The starting design is a 63-residue minibinder against an AgmX/PglI C-terminal domain-containing protein from a Myxococcales bacterium.

Target sequence: MSWTARSLLPVLGLALTLAPACKKDSESAPPTDEAGDSGDDADDSAGGDDGSDADAEEPLTQAVFEEQVQGYMDDVVDCYSQASAENAELAGQIVVNFTIGADGSVESAVIDEGSSLNDETMNTCLQGKFSGWTFAKPASGESTVLIFPFNLAPA

Starting design: SYEYEVDKYGNEYLYRYDKYGNQIAFAYLTRKGDYYFLYISYIDKDGERQPQLYRIPYEDYNQ

Computed backbone of the complex, before any changes:
């Protein structure tokens, strides 16, 4: 245990109730360290927010979309921080239907009516953020719709 | 495998990859005022990504 008071290392403890599911038949004690080396040339393939315009060679898939949203999560945190300052009990799911244009821009972001969190401050802040996001270009060369559920809760 | 990073602002990132290099879990921790905000995303047993953002009081996190 480190003397630093703030670290992601305790996150593994918080996720015990929803331990990341492995592949179906792989229940017997997989070693955690070995499975990580995907090859010695594995570099910063998880580069996050770098070079989205120059690296737009990868087409937009559900997986690429989700990783790119993950890189924008600070915007979502900013909005939730602001909205929850006004309503400390703010919690729920915001499901957003993104329409990503052929150039990777957000053509629209529609908060789905099935969302359980519906706060004016949160929604307005998020829509301002979404309009500035860019993604990889859809492989089809046409607009595509991708959905992301933002699950928000006080812990 | 796990990768752990801290940026110049003190934000923390945790990445987990399978043997093919696919990201199967991600965590992001940042602090805003009296709260930590913890984003966790992982691939569940059905192959679906489960994203969750938590707001954590600073005192609870430091216990």
């Amino acid at each position: 245990m480190s003397w630093t008071a703030r670290s992601l290392l305790p996150v593994l403890g918080l996720a015990l109730t929803l331990a990341p599911a492995c592949k179906k038949d792989s229940e017997s004690a997989p070693p955690t360290d070995e499975a990580g080396d995907s090859g010695d040339d594995a570099d910063d393939s998880a580069g996050g927010d770098d070079g989205s315009d120059a690296d737009a060679e990868e087409p937009l898939t559900q997986a690429v979309f989700e990783e790119q949203v993950q890189g924008y999560m600070d915007d979502v945190v900013d909005c939730y921080s602001q909205a929850s300052a006004e309503n400390a009990e703010l919690a729920g799911q915001i499901v957003v239907n993104f329409t990503i244009g052929a150039d990777g821009s957000v053509e629209s972001a529609v908060i789905d009516e099935g969302s359980s969190l519906n706060d004016e401050t949160m929604n307005t802040c998020l829509q301002g953020k979404f309009s500035g996001w860019t993604f990889a270009k859809p492989a089809s060369g046409e607009s595509t719709v991708l959905i992301f559920p933002f699950n928000l809760a006080p812990a | 495998s796990y990768e752990y990073e801290v940026d110049k602002y003190g934000n923390e990132y945790l990445y987990r990859y399978d043997k093919y290099g696919n990201q199967i879990a991600f965590a992001y921790l940042t602090r805003k005022g009296d709260y930590y905000f913890l984003y966790i995303s992982y691939i569940d047993k059905d192959g679906e990504r489960q994203p969750q953002l938590y707001r954590i009081p600073y005192e609870d996190y430091n216990q």

The binder lays its sheet across a target helix, with F26, Y28, T30, K32, F37 and Y39 meeting the target between Q70 and S81. Its fifth strand pairs, backbone to backbone, with target N151 to A155, and other binder residues meet the target's N-terminal segment. All structures and binding changes described here come from a computational model, not from experiment. Each candidate is made from and compared with the baseline, the best design so far.

## Candidate 1: D18L

What happens when a loop aspartate becomes leucine?

Prediction: D18L ranks far worse than the baseline. Binder D18 has no steady target contact, yet the mutant cannot be placed on the target with confidence. Contacts do not explain this; the loop may need aspartate to hold its shape.

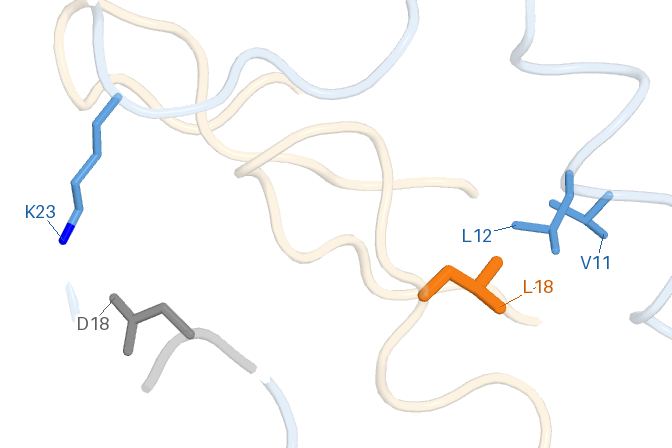
D18L is laid onto the earlier pose near target V11, L12 and K23, with the old side chain gray, the new one orange and target residues blue. Each close-up shows one of several predicted models, with close polar atoms joined by dashes; the discussion ignores those that don't recur across predictions.

## Candidate 2: Y17M

How does methionine compare with tyrosine in the second strand?

Prediction: Y17M ranks about level and is not kept. Neither side chain engages the target steadily. The binder shifts, its Y39 gaining a hydrogen bond to target Q70 while its Y4 leaves target L8, changes that may offset each other.

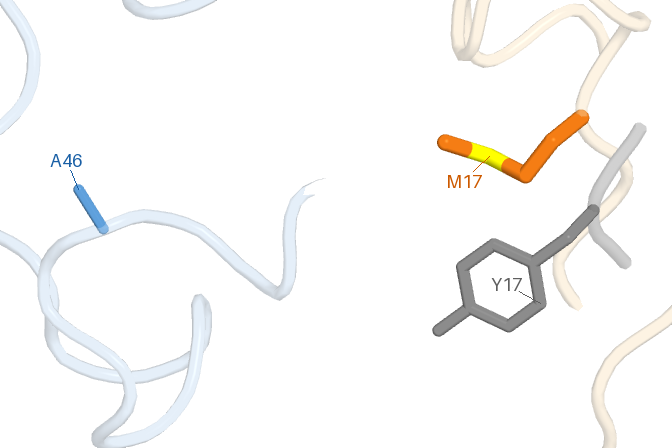
Y17M is shown with target A46.

## Candidate 3: T30P

What does proline do in the third strand?

Prediction: T30P greatly underperforms in silico. The threonine rests against target V77, whereas the mutant has no reliable placement. Proline lacks a backbone NH and fits strands poorly, so it probably distorts the sheet.

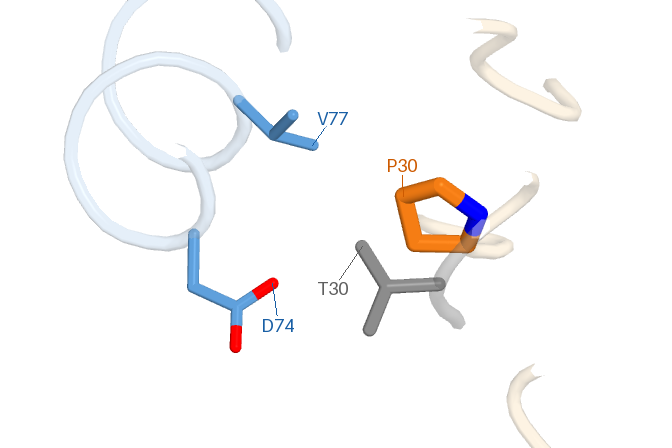
T30P is shown with target D74 and V77.

## Candidate 4: K32R+Y61F

What if a lysine becomes arginine and a helix tyrosine loses its hydroxyl?

Prediction: K32R+Y61F outperforms the baseline in silico, and both mutations carry forward. Binder K32 forms a salt bridge with target D74 and touches V77. R32 keeps both, adding a bridge to target D78 and contact with S81, plausibly because its broad charged group can span acids one helical turn apart. Binder F61 loses the hydrogen bond to the target's S7 backbone but lies against R6 and S7, and binder N62 now touches target R6. Neither mutation can be credited alone.

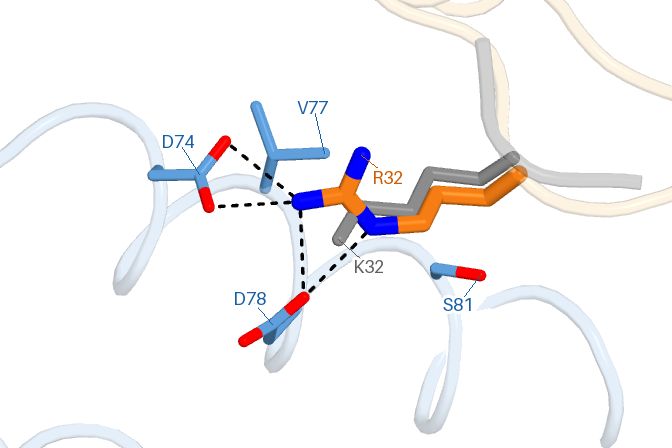
K32R is shown with target D74, V77, D78 and S81.

## Candidate 5: F26V

How does a smaller side chain fare opposite target Q70?

Prediction: F26V is roughly tied by the score and is set aside. Valine only grazes the glutamine that the ring leaned on. In the shifted pose, binder Y39 and S41 hydrogen-bond to target Q70, perhaps compensating.

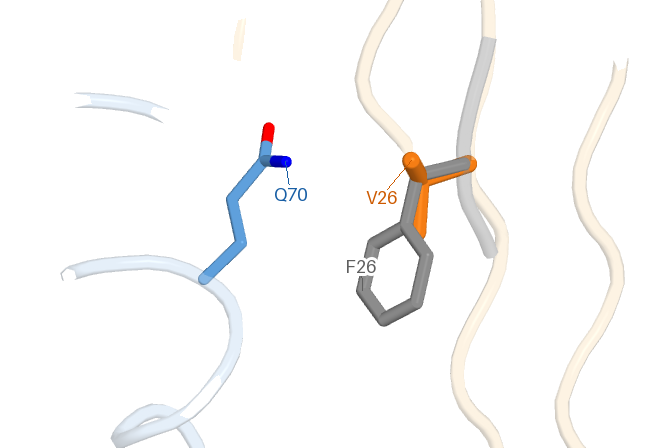
F26V is shown with target Q70, the old binder laid onto the new pose.

## Candidate 6: Y4P+T30V

What comes of proline in the first strand and valine in the third?

Prediction: Y4P+T30V is far inferior by the score. Binder position 4 loses contact with target L9, while V30 meets target V77 as threonine did. The pose moves, and binder R32 loses target V77 and its bridge to D78. Strand disruption by proline is plausible, but the mutations are not separated.

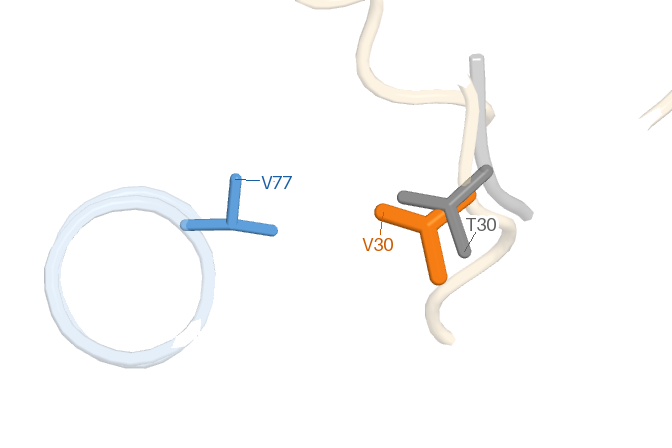
T30V is shown with target V77, the old binder laid onto the new pose.

## Candidate 7: Y4M

What about methionine at position 4, on its own?

Prediction: Y4M ranks worse. The tyrosine's contact with target L9 disappears, methionine finds no lasting partner, and the binder shifts. Both replacements at this position lose that contact, suggesting the ring is useful.

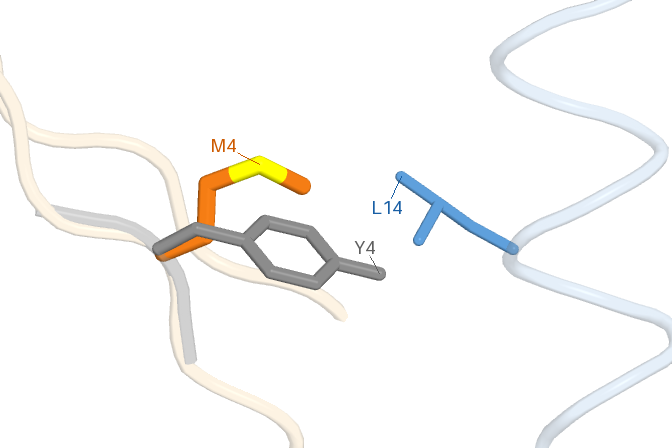
Y4M is shown with target L14, the old binder laid onto the new pose.

## Candidate 8: F37M

How does a flexible chain compare with a ring against the target helix?

Prediction: F37M underperforms by a wide margin in silico. Both side chains touch target V77, Y80 and S81, though the pose changes. The partners alone do not explain the drop; a rigid, flat ring may fill this surface more snugly.

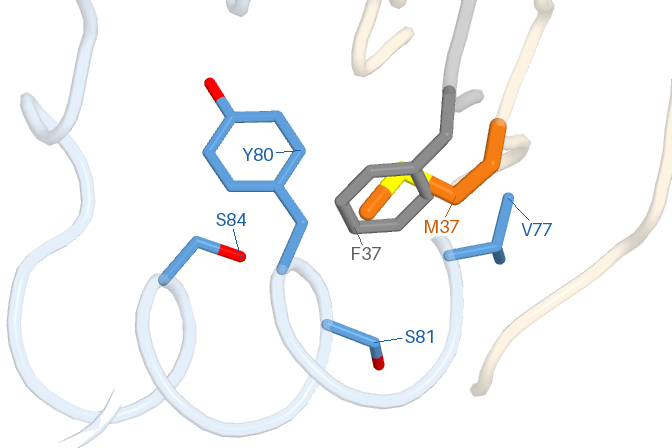
F37M is shown with target V77, Y80, S81 and S84.

## Candidate 9: E12Q+F26Y

What follows from removing a charge and adding a hydroxyl?

Prediction: E12Q+F26Y performs about the same in silico, so the baseline stays. Binder position 12 trades contact with target S7 for contact with L8 and a hydrogen bond to the R6 backbone. Binder Y26 meets target Q70 as phenylalanine did.

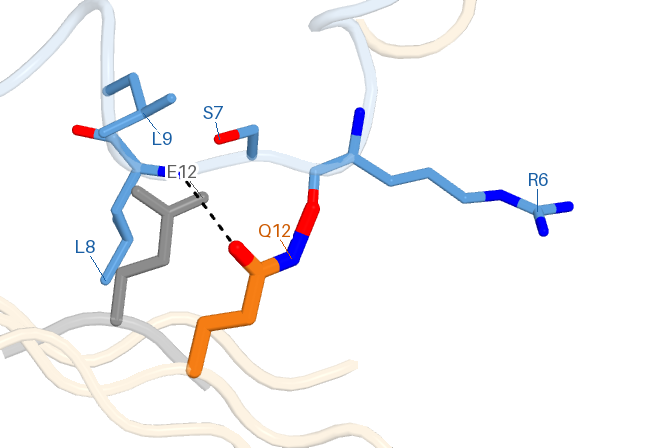
E12Q is shown with target R6, S7, L8 and L9.

## Candidate 10: Y2F+R32H

What do phenylalanine at 2 and histidine at 32 bring?

Prediction: Y2F+R32H is inferior by the score. Binder position 2 gives up only a faint contact with target L16. Binder H32 touches target V77, D78 and S81, but both salt bridges vanish. The shorter, mostly neutral histidine is the likelier cause, though it is not tested alone.

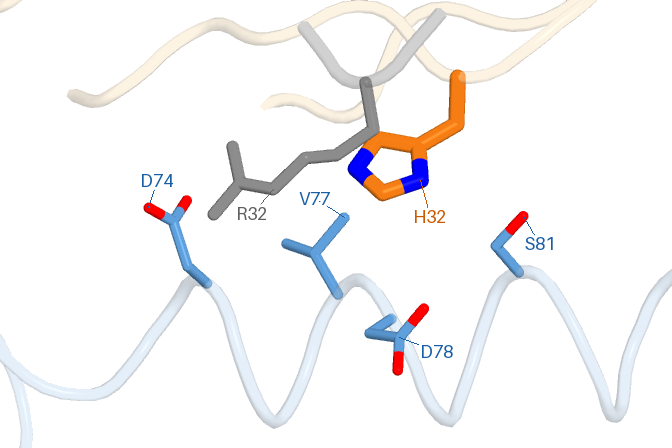
R32H is shown with target D74, V77, D78 and S81.

## Candidate 11: E12K+Y36F

How does a charge reversal fare alongside the removal of a hydroxyl?

Prediction: E12K+Y36F underperforms in silico. Binder position 12 loses target S7, and position 36 loses its light touch on target R6. As the pose moves, binder L14, F61 and N62 also lose contacts with the target's N-terminal segment. Lysine may be repelled by target R6, but either mutation could be responsible.

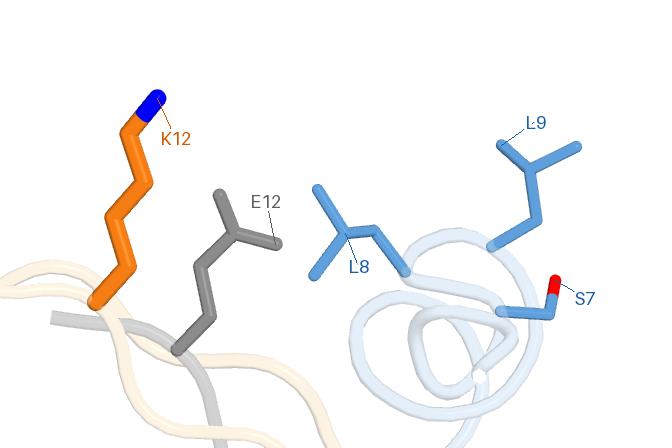
E12K is shown with target S7, L8 and L9.

## Candidate 12: F61Q

What if the ring in the binder's helix becomes a polar amide?

Prediction: F61Q ranks worse. Phenylalanine lies against target R6 and S7, while glutamine only brushes R6. The ring probably offers this loop a broader surface to rest on.

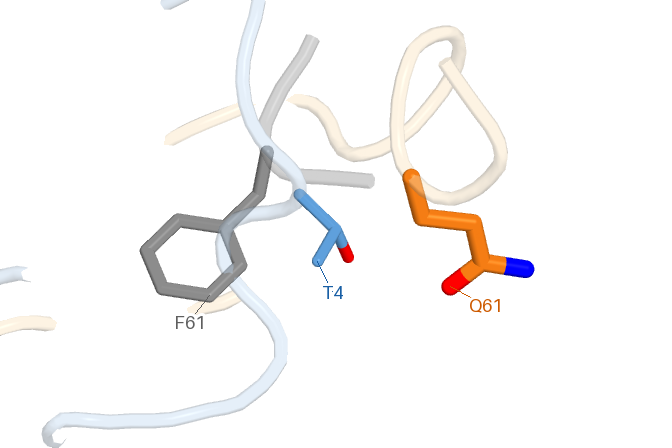
F61Q is shown with target T4, the old binder laid onto the new pose.

## Candidate 13: Y15F+R55M

What is the effect of making two side chains less polar?

Prediction: By the score, Y15F+R55M is inferior. Binder position 15 skims target Q70 either way. Binder M55 keeps the strand pairing and contact with target Y80 and S84, but lacks arginine's hydrogen bonds to target S84 and the A88 backbone. That loss may explain the result, although the pose also shifts and neither mutation is isolated.

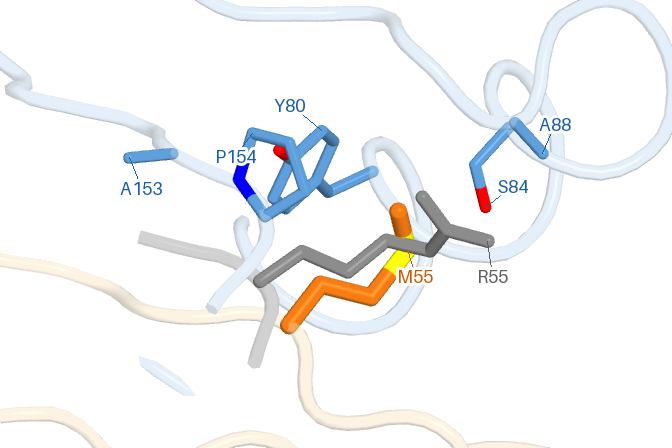
R55M is shown with target Y80, S84, A88, A153 and P154.

## Candidate 14: R49Q+Y58E

What happens when two mutations make the binder more negative?

Prediction: R49Q+Y58E is superior by the score and becomes the baseline. Binder Q49 gives up arginine's salt bridge with target E66, but still touches it and, in a shifted pose, reaches target F148. Binder position 58 has no steady contact before or after. The contacts do not clearly explain the gain or say which mutation supplies it.

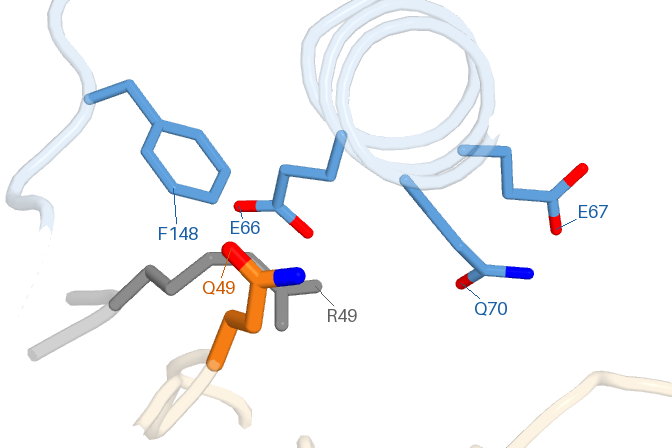
R49Q is shown with target E66, E67, Q70 and F148.

## Candidate 15: I43L+I56A

How does the design respond to replacing two strand isoleucines?

Prediction: I43L+I56A ranks far worse. Binder position 43 loses a marginal contact with target E66, and position 56 still just grazes target A155. The binder moves, its P51 leaving target P149 and its R55 leaving target A88. Isoleucine favors strands, so one or both may support the binder's own fold.

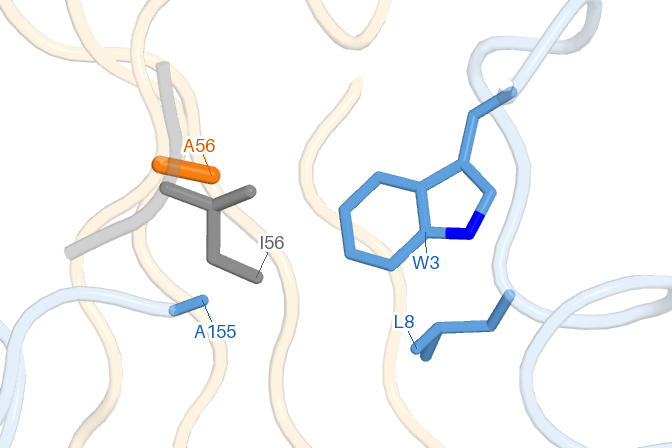
I56A is shown with target W3, L8 and A155.

## Candidate 16: P51R

What if the proline in the pairing strand becomes arginine?

Prediction: P51R ranks better and is kept. Proline touches target F148 and P149, and its backbone hydrogen-bonds to N151. Binder R51 adds backbone pairing with target N151, a hydrogen bond to the P149 backbone, contact with F150 and a salt bridge with E66. It retains target F148, which binder Q49 now leaves. Both the restored backbone NH and the long, charged side chain may contribute.

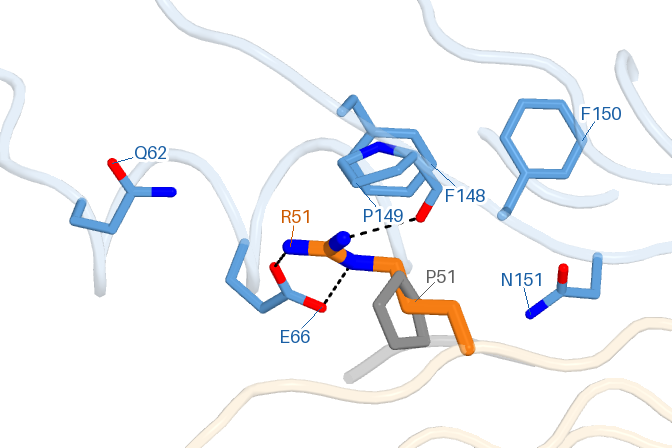
P51R is shown with target Q62, E66, F148, P149, F150 and N151.

## The resulting design

The best design overall carries K32R+R49Q+P51R+Y58E+Y61F. It ranks far better than the start, and its interface is predicted with confidence.

Final sequence: SYEYEVDKYGNEYLYRYDKYGNQIAFAYLTRRGDYYFLYISYIDKDGEQQRQLYRIPEEDFNQ

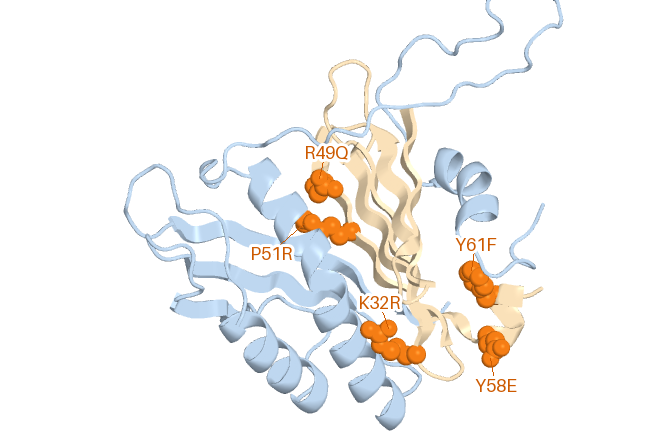
The final complex is shown with the target pale blue, the binder pale orange and side chains that differ from the start as orange spheres.

## What does this target want from a binder?

The predictions favor a sheet that covers the target helix while pairing with the target's last strand through binder positions 51, 53 and 55. At the center, they favor phenylalanine at 37 against target V77, Y80 and S81. Binder L53, Y28 and Y39 also sit in this interface, though none is varied.

Around that center, the best design has arginine at three positions: 32 for target D74 and D78, 51 for target E66, and 55 for hydrogen bonds to target S84 and A88. Only the one at 51 is tested alone. Aromatic rings at binder 4 and 61 are preferred, while 17 and 26 tolerate the changes tried.

The predictions argue against proline in the strands, methionine at 37 and leucine for the loop's D18. Less certainly, since the mutations come in pairs, they disfavor lysine at 12 and replacing I43 and I56. Even a residue with little target contact can matter to predicted binding.